The target was a DUF4440 domain-containing protein from Cyclobacteriaceae bacterium.

Target sequence: MKRITYLMMLAAFAFSCVPEDKFDKATIEQEVRLMLNAYDDSVRTKGLEGEFDFLDNSDEFYWVPPGYKYAINFDSVASILRQTAPQLSYITNEWDTLRVQALSKNYASFSGVVKSVVVTSSNDTIRTKLSETGLAVKRKTGWKLLSGQTNVVR

Starting minibinder: MIFFGFLAALAYYAAALDDEQFEAFRRFARGYLRRLREQGIRVDPDQLPEESREAYQELEREIR

A model of the two together, with the target as the first chain:
Amino acid sequence: MKRITYLMMLAAFAFSCVPEDKFDKATIEQEVRLMLNAYDDSVRTKGLEGEFDFLDNSDEFYWVPPGYKYAINFDSVASILRQTAPQLSYITNEWDTLRVQALSKNYASFSGVVKSVVVTSSNDTIRTKLSETGLAVKRKTGWKLLSGQTNVVR
Amino acid sequence: MIFFGFLAALAYYAAALDDEQFEAFRRFARGYLRRLREQGIRVDPDQLPEESREAYQELEREIR
Repeated sequence: MKRITYLMMLAAFAFSCVPEDKFDKATIEQEVRLMLNAYDDSVRTKGLEGEFDFLDNSDEFYWVPPGYKYAINFDSVASILRQTAPQLSYITNEWDTLRVQALSKNYASFSGVVKSVVVTSSNDTIRTKLSETGLAVKRKTGWKLLSGQTNVVR
Repeated sequence: MIFFGFLAALAYYAAALDDEQFEAFRRFARGYLRRLREQGIRVDPDQLPEESREAYQELEREIR
């Protein structure tokens, strides 16, 4: 009885060992680069409301904004974006550098520097550089930003 | 993602922007703070990074 039990356990274990390298790393990384550029285009054409097409609205979402000591959730990020949007008349963001690394068919990491130009509703122009590092997740509706951190750089 | 964390990041923006750009940022940050007040959202300075606290308190004194 014990030998048959061990043999069945060994057979089940062997059948559950599936290789985990079945995804095209280059294709995933290209898809995420395209999403990150589409995110910038959406923000440029729609303002900060354009971010909502690209943020993962889920309990798993979190972000550490510049200066924060800890991550905040989707509802908090959404509140900040909505409160900020009326004060911006124009915004452009461009990746100055961008690294993308596929982790699986549904997850990738990214890191880069963003050149940001903002014109406020009071006609001020503000130019900043931001360092952004995060994770992207693939959902049925496309790739989304899942979590990460933004900081101000010189 | 690009322009949030404004009150907590005051010291970082002060270091990253020249004087003219930082004054433009401060005007923007006052507008943001007024919106928080209109919505009854209270900012506790002790919850801000220490290096941004003085700059925040100056902003707070400038709005009414």

Every structure and every effect on binding described here came from computational prediction, and none was measured.

For the first candidate, p.Phe3Arg/p.Phe6Gly, predicted affinity for the target rose above that of the starting design. Phe3, in the binder's N-terminal loop, had rested against target Val118. Arg3 instead formed salt bridges with target Asp40 and Glu132 and lay along Tyr39, Val114, Leu130 and Thr150. Arginine suits such a site, with a long stem for packing and a positive tip for the acids. Gly6 gave up a contact with target Thr84, which the binder's Phe4 took over. The salt bridges were the likeliest benefit, though neither swap was tried alone. This design became the parent, the basis for further swaps.

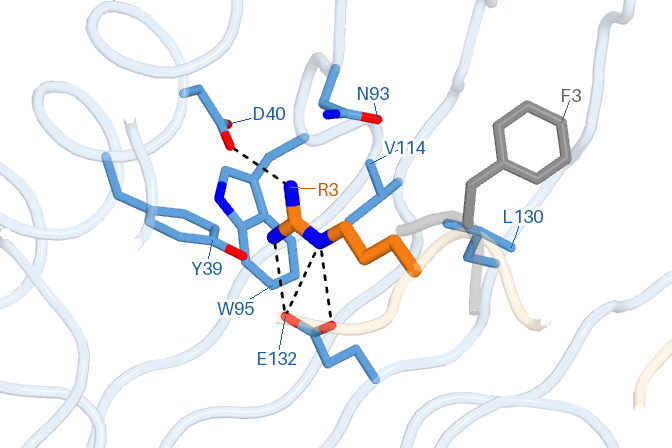
The p.Phe3Arg site with target Tyr39, Asp40, Leu130 and Glu132, showing the old side chain in gray, the new one in orange and target residues in blue. Only one of the repeated predictions is pictured each time, with dashes for its possible hydrogen bonds; a bond that most other predictions lack is treated as absent in the text.

The candidate carrying p.Gly31Ser/p.Pro49Thr roughly matched the parent in predicted binding. Position 31, in the binder's second helix, only grazed target Gln87 as either residue. In the following loop, Pro49 had leaned on target Gly67. Thr49 made a backbone hydrogen bond to that glycine and touched target Lys69. Threonine has the backbone NH that proline lacks, but the new bond brought no clear net gain, and the parent was kept.

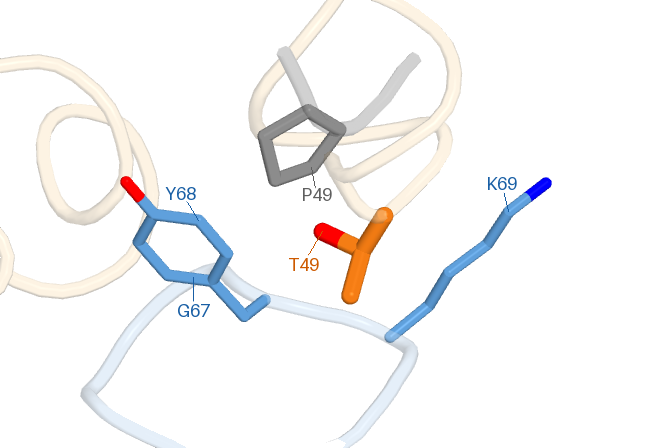
The p.Pro49Thr site with target Gly67, Tyr68 and Lys69.

With p.Met1His/p.Phe28Gly, the modelled complex seemed far more loosely bound, and the binder could not be placed reliably. In the parent, the backbone of Met1 had hydrogen-bonded to target Glu51, while Phe28 in the second helix covered target Gln87, Leu88 and Thr120. Glycine removes that ring and tends to destabilize helices, a plausible cause, although His1 may have contributed. Both swaps were dropped.

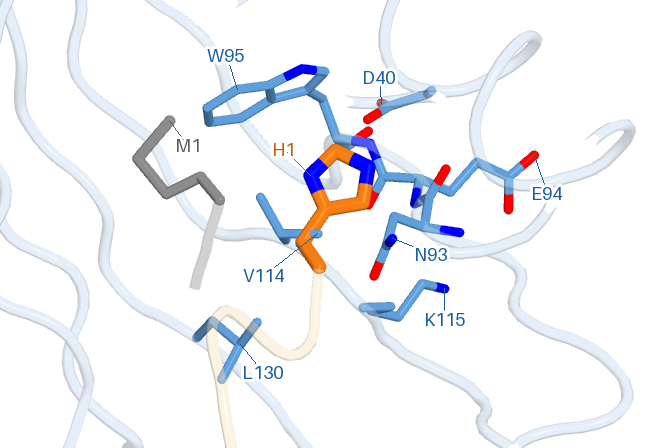
The p.Met1His variant laid onto the earlier design's pose, with target Asp40, Asn93, Trp95 and Val114.

Next came p.Phe4Ala/p.Ala15Ile/p.Arg35Met versus the parent: much weaker in the prediction, with no trustworthy placement. The binder's Phe4 had touched target Thr84, Ala15 in the first helix had made a backbone hydrogen bond to target Arg154, and Arg35 in the second helix had lain against target Pro86 and Gln87. Losing an aromatic ring or a long polar side chain could each have mattered, but the effects could not be separated. The parent stayed.

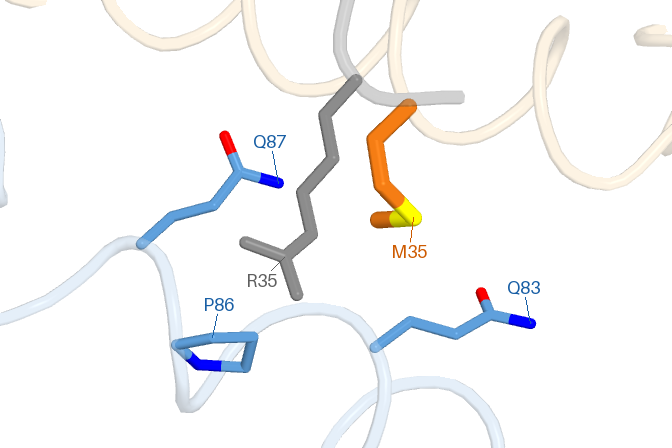
The p.Arg35Met site with target Gln83, Pro86 and Gln87.

The p.Tyr13Trp/p.Gln21Met/p.Ala24Met/p.Glu51Arg mutant was expected to bind much less avidly than the parent, and its position on the target was uncertain. The binder's Tyr13 had packed against target Thr128 and Val152, and its Ala24 against target Asp124, so larger residues may have crowded both sites. Methionine could not reproduce the hydrogen bonds from Gln21 to the target backbone at Thr125 and Arg127. Reversing the charge of the binder's own Glu51 also removed a salt bridge partner for target Lys69. Any of these could have contributed, and none was retained.

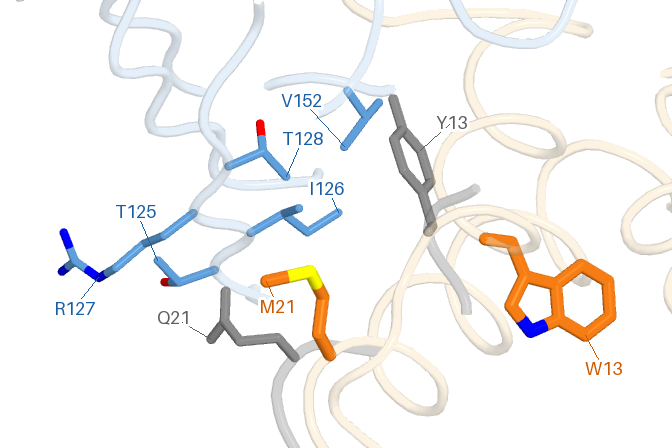
The p.Gln21Met and p.Tyr13Trp sites with target Thr125, Arg127, Thr128 and Val152.

In mutant p.Ile2Arg/p.Tyr13Asp, predicted target binding was diminished. The binder's Ile2 had touched target Val77, whereas Arg2 hydrogen-bonded to target Tyr39 and formed salt bridges with target Glu51 and Glu132. Asp13 traded packing on target Thr128 and Val152 for a salt bridge to Arg154. Meanwhile the binder's Arg3 lost its contact with Tyr39, suggesting that the neighboring arginines competed. The added charge pairs apparently did not repay the lost packing, and the parent stood.

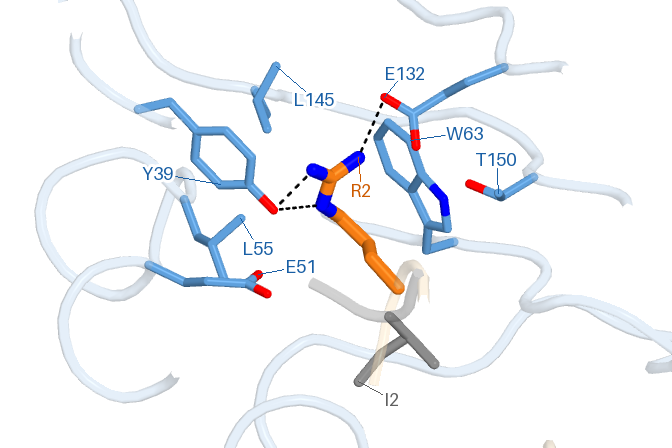
The p.Ile2Arg site with target Tyr39, Glu51, Trp63 and Glu132.

For the p.Ile2Leu/p.Ala8Gly/p.Arg34Glu/p.Pro49Thr variant, computed affinity rose relative to the parent. Leu2 kept the contact with target Val77, added Pro65, Ile80 and Leu81, and hydrogen-bonded through its backbone to target Glu51. Leucine branches farther from the backbone than isoleucine, which may have suited this hydrophobic patch. Gly8 eased away from target Tyr68, position 34 had no lasting target contact before or after, and Thr49 again bonded to the backbone of target Gly67. Since Thr49 had appeared earlier without a net gain, Leu2 was the more plausible contributor. All four swaps were carried forward.

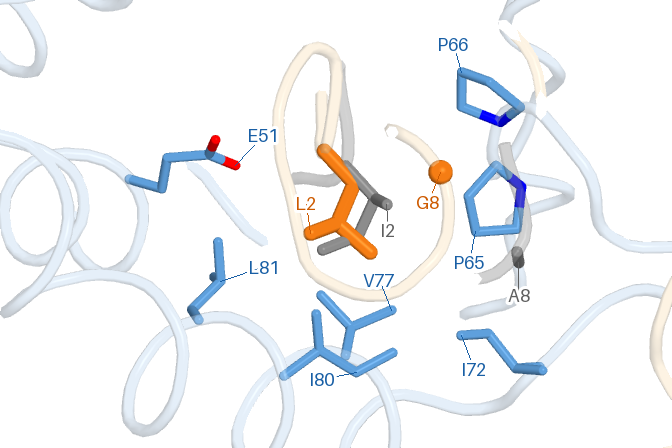
The p.Ile2Leu and p.Ala8Gly sites with target Pro65, Pro66, Val77, Ile80 and Leu81.

The candidate bearing p.Arg35Phe/p.Leu48Gln fell far short of the parent in predicted binding. The binder's Arg35 had hydrogen-bonded to the backbone of target Gln83 and packed against Pro86 and Gln87. Phenylalanine, whose side chain cannot donate that bond, kept only Gln87. In the binder's loop, Leu48 had rested on target Tyr68, while the polar Gln48 merely brushed Lys69. Both swaps thus removed well-matched chemistry, and both were discarded.

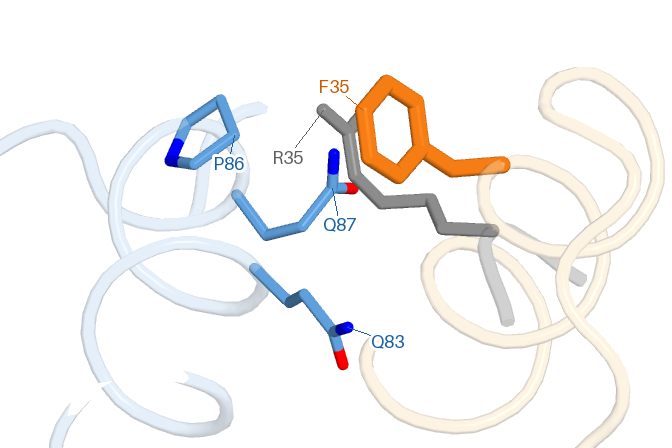
The p.Arg35Phe site with target Gln83, Pro86 and Gln87.

With p.Gln47Thr/p.Thr49Ser, the modelled complex seemed about as tightly bound as the parent's. The shorter side chains lost their packing against target Tyr68 and Gly67, respectively. However, binder residue 47 kept its backbone hydrogen bond with target Lys69, and residue 49 kept its own with Gly67. These positions therefore seemed to work mainly through the backbone. The parent was unchanged.

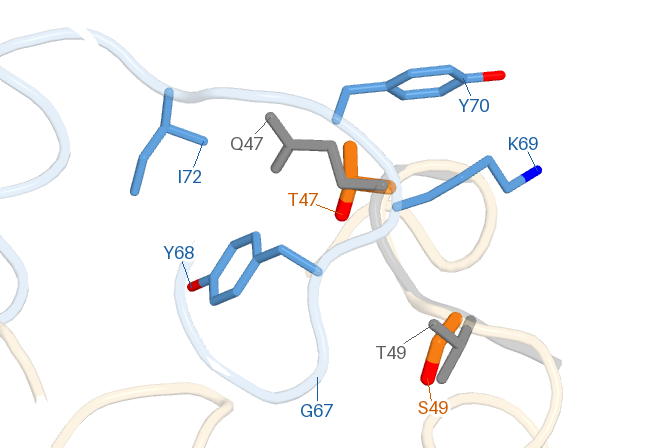
The p.Gln47Thr and p.Thr49Ser sites with target Gly67, Tyr68 and Lys69.

Then came p.Phe4Leu/p.Leu48Gln versus the parent: predicted to be weaker. The binder's Phe4 now sat against target Leu88, Val118 and Ile126, and the smaller Leu4 no longer reached Ile126. Gln48 again forfeited the contact with target Tyr68. Its presence in both this setback and an earlier one cast suspicion on it, without clearing Leu4. Neither swap was kept.

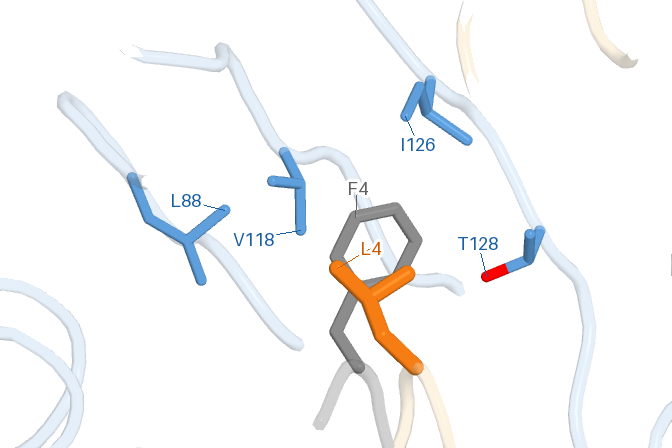
The p.Phe4Leu site with target Leu88, Val118 and Ile126.

The p.Leu2Tyr/p.Gln47Asp mutant was expected to bind less avidly than the parent. Tyr2 retained most of leucine's contacts but lost target Val77, and the binder's Met1 came off target Phe61. Asp47 preserved both the packing on target Tyr68 and the backbone bond with Lys69. The contacts thus pointed toward a poorer fit of the bulky tyrosine, though a cost from the new charge remained possible. The parent was retained.

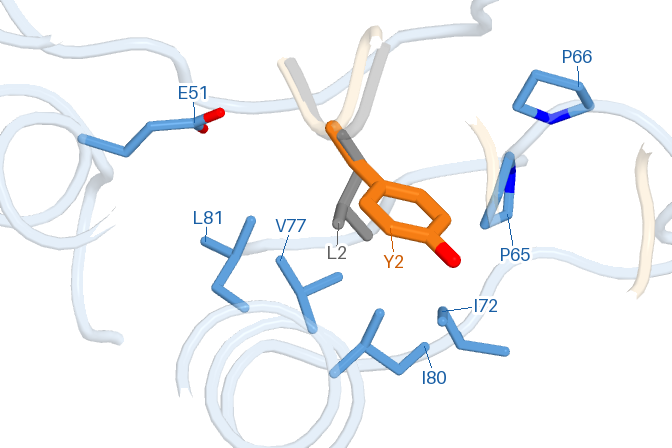
The p.Leu2Tyr site with target Pro65, Val77, Ile80 and Leu81.

In mutant p.Ala15Pro/p.Arg35Tyr/p.Leu36Lys, computed binding was diminished. Pro15 moved closer to target Arg154 but put a helix-breaking residue into the binder's first helix. Tyr35 touched target Gln83, losing arginine's hydrogen bond to it and the packing on Pro86 and Gln87. Lys36 replaced leucine's packing on Gln83 with a hydrogen bond, which apparently did not compensate. These swaps were set aside.

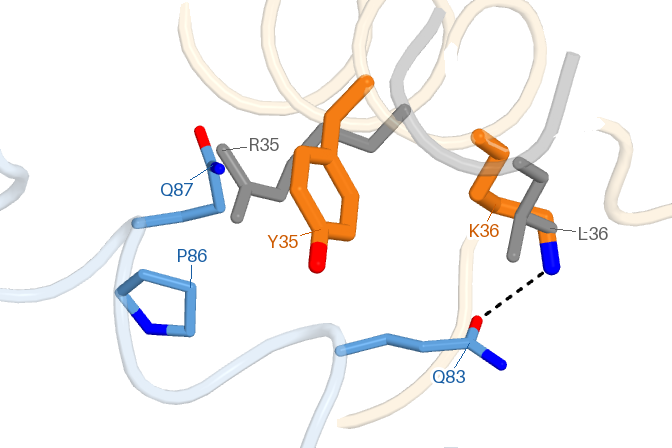
The p.Arg35Tyr and p.Leu36Lys sites with target Gln83, Pro86 and Gln87.

For the p.Leu7Ala/p.Ala15Ile variant, predicted affinity rose over the parent's. Leu7 had only skimmed target Tyr68, whereas Ala7 settled against Gly67 and Tyr68 and made a backbone hydrogen bond to the latter. The smaller side chain probably let the binder approach this target loop more closely. Ile15 reached target Val152, a hydrophobic contact that Ala15 had lacked. Its presence here suggested that it had not, by itself, caused the earlier setback involving it. This candidate became the parent.

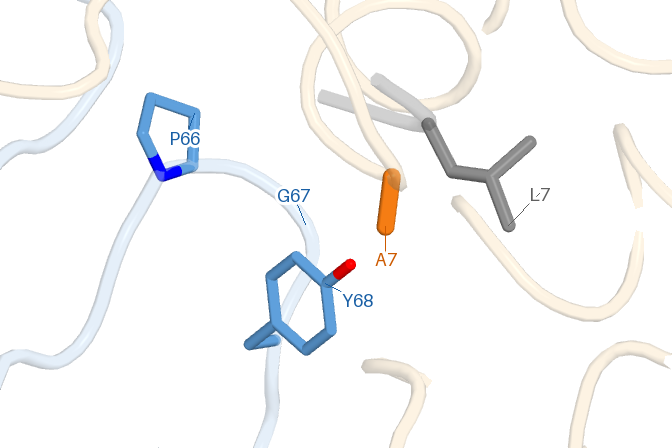
The p.Leu7Ala site with target Pro66, Gly67 and Tyr68.

The candidate with p.Arg26Leu/p.Gly31Ser underperformed the parent in modelled binding. Binder position 26 made no persistent target contact as either residue, and Ser31, like glycine, only grazed target Gln87. Small gains and losses appeared elsewhere, but the contacts offered no clear explanation. Both swaps were dropped.

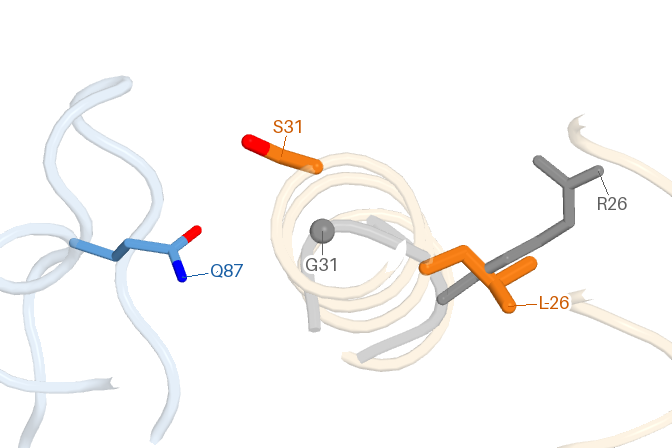
The p.Gly31Ser and p.Arg26Leu sites, with target Gln87.

With p.Ala11Gly/p.Tyr12Ala/p.Phe22Gln, the predicted complex seemed far more tightly bound, and the binder shifted on the target. In the first helix, Gly11 gave up alanine's contact with target Pro66. Tyr12 had covered target Thr128, Leu130 and Val152, while Ala12 sat against Pro66 instead. Position 22 had no stable target contact either way. The binder's Met1 moved from target Leu55 and Phe61 to Val118 and Ile126, and Arg3 regained target Tyr39. Trimming the helix may have allowed a better overall seating, although no swap was isolated. All three passed into the new parent.

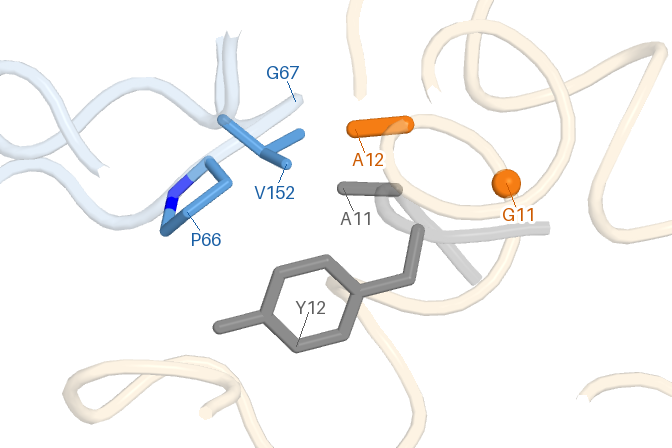
The p.Tyr12Ala and p.Ala11Gly sites with target Pro66, Gly67 and Val152, the old binder laid onto the new pose.

Then came p.Tyr13His/p.Asp18Asn versus the parent: weaker by prediction. The binder's His13 hydrogen-bonded to target Thr128 and still touched Val152, but lost tyrosine's contact with Pro66. Asn18 removed a negative charge that had sat loosely near target Arg154. Binder Met1 also left target Val118 and Ile126, and Arg3 left Tyr39. The smaller ring may have supported the new seating less well, and the parent was kept.

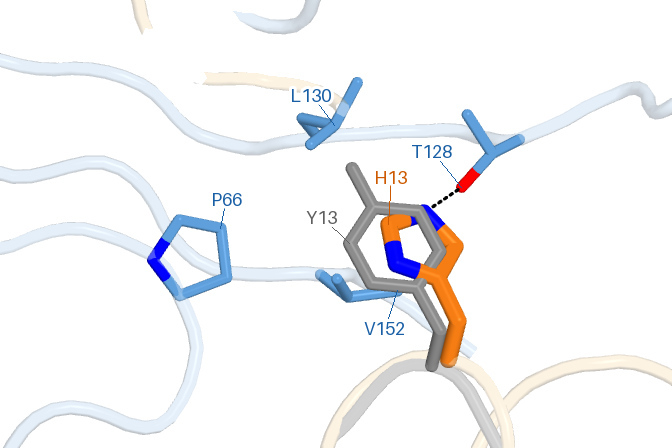
The p.Tyr13His site with target Pro66, Thr128 and Val152.

The best design overall was therefore the candidate that introduced p.Ala11Gly/p.Tyr12Ala/p.Phe22Gln on top of the earlier retained swaps. It had a confidently modelled interface and was predicted to bind far better than the starting design.

Final minibinder: MLRFGGAGALGAYAIALDDEQQEAFRRFARGYLERLREQGIRVDPDQLTEESREAYQELEREIR

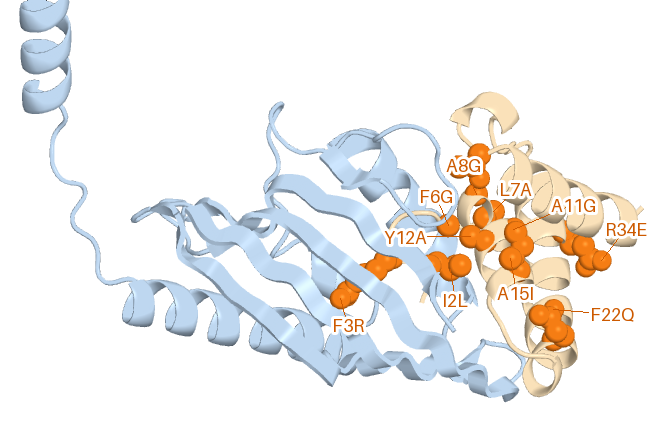
The whole final complex, with the target in pale blue, the binder in pale orange and side chains that differ from the start as orange spheres.

Taken together, the predictions favored arginine at binder position 3, paired with target Asp40 and Glu132, and phenylalanine at position 4, which ended up against target Leu55, Trp63, Val77 and Leu81. They favored Tyr13 across target Pro66, Thr128 and Val152, and Phe28 over target Gln87, Leu88, Thr120 and Ile126. Small residues at binder positions 7, 8, 11 and 12 suited the approach to the target loop from Pro66 to Tyr68. That loop also took hydrophobic packing from binder Leu48, while positions 47 and 49 supplied backbone hydrogen bonds and tolerated shorter side chains. Polar support came from binder Gln21, Arg27 and Tyr32, facing target Arg127, Asp124 and Thr84, respectively.

The predictions disfavored shrinking the aromatics at binder positions 4, 13 and 28, putting glutamine at 48, or placing arginine or tyrosine at 2. Every candidate that replaced Arg35 also fared worse, although neither Arg35 nor Leu2 held a steady contact in the final pose. Because swaps always came in groups, these preferences remained inferences, but they suggested that a well-seated backbone and fitted hydrophobic side chains mattered more than simply adding polar bonds.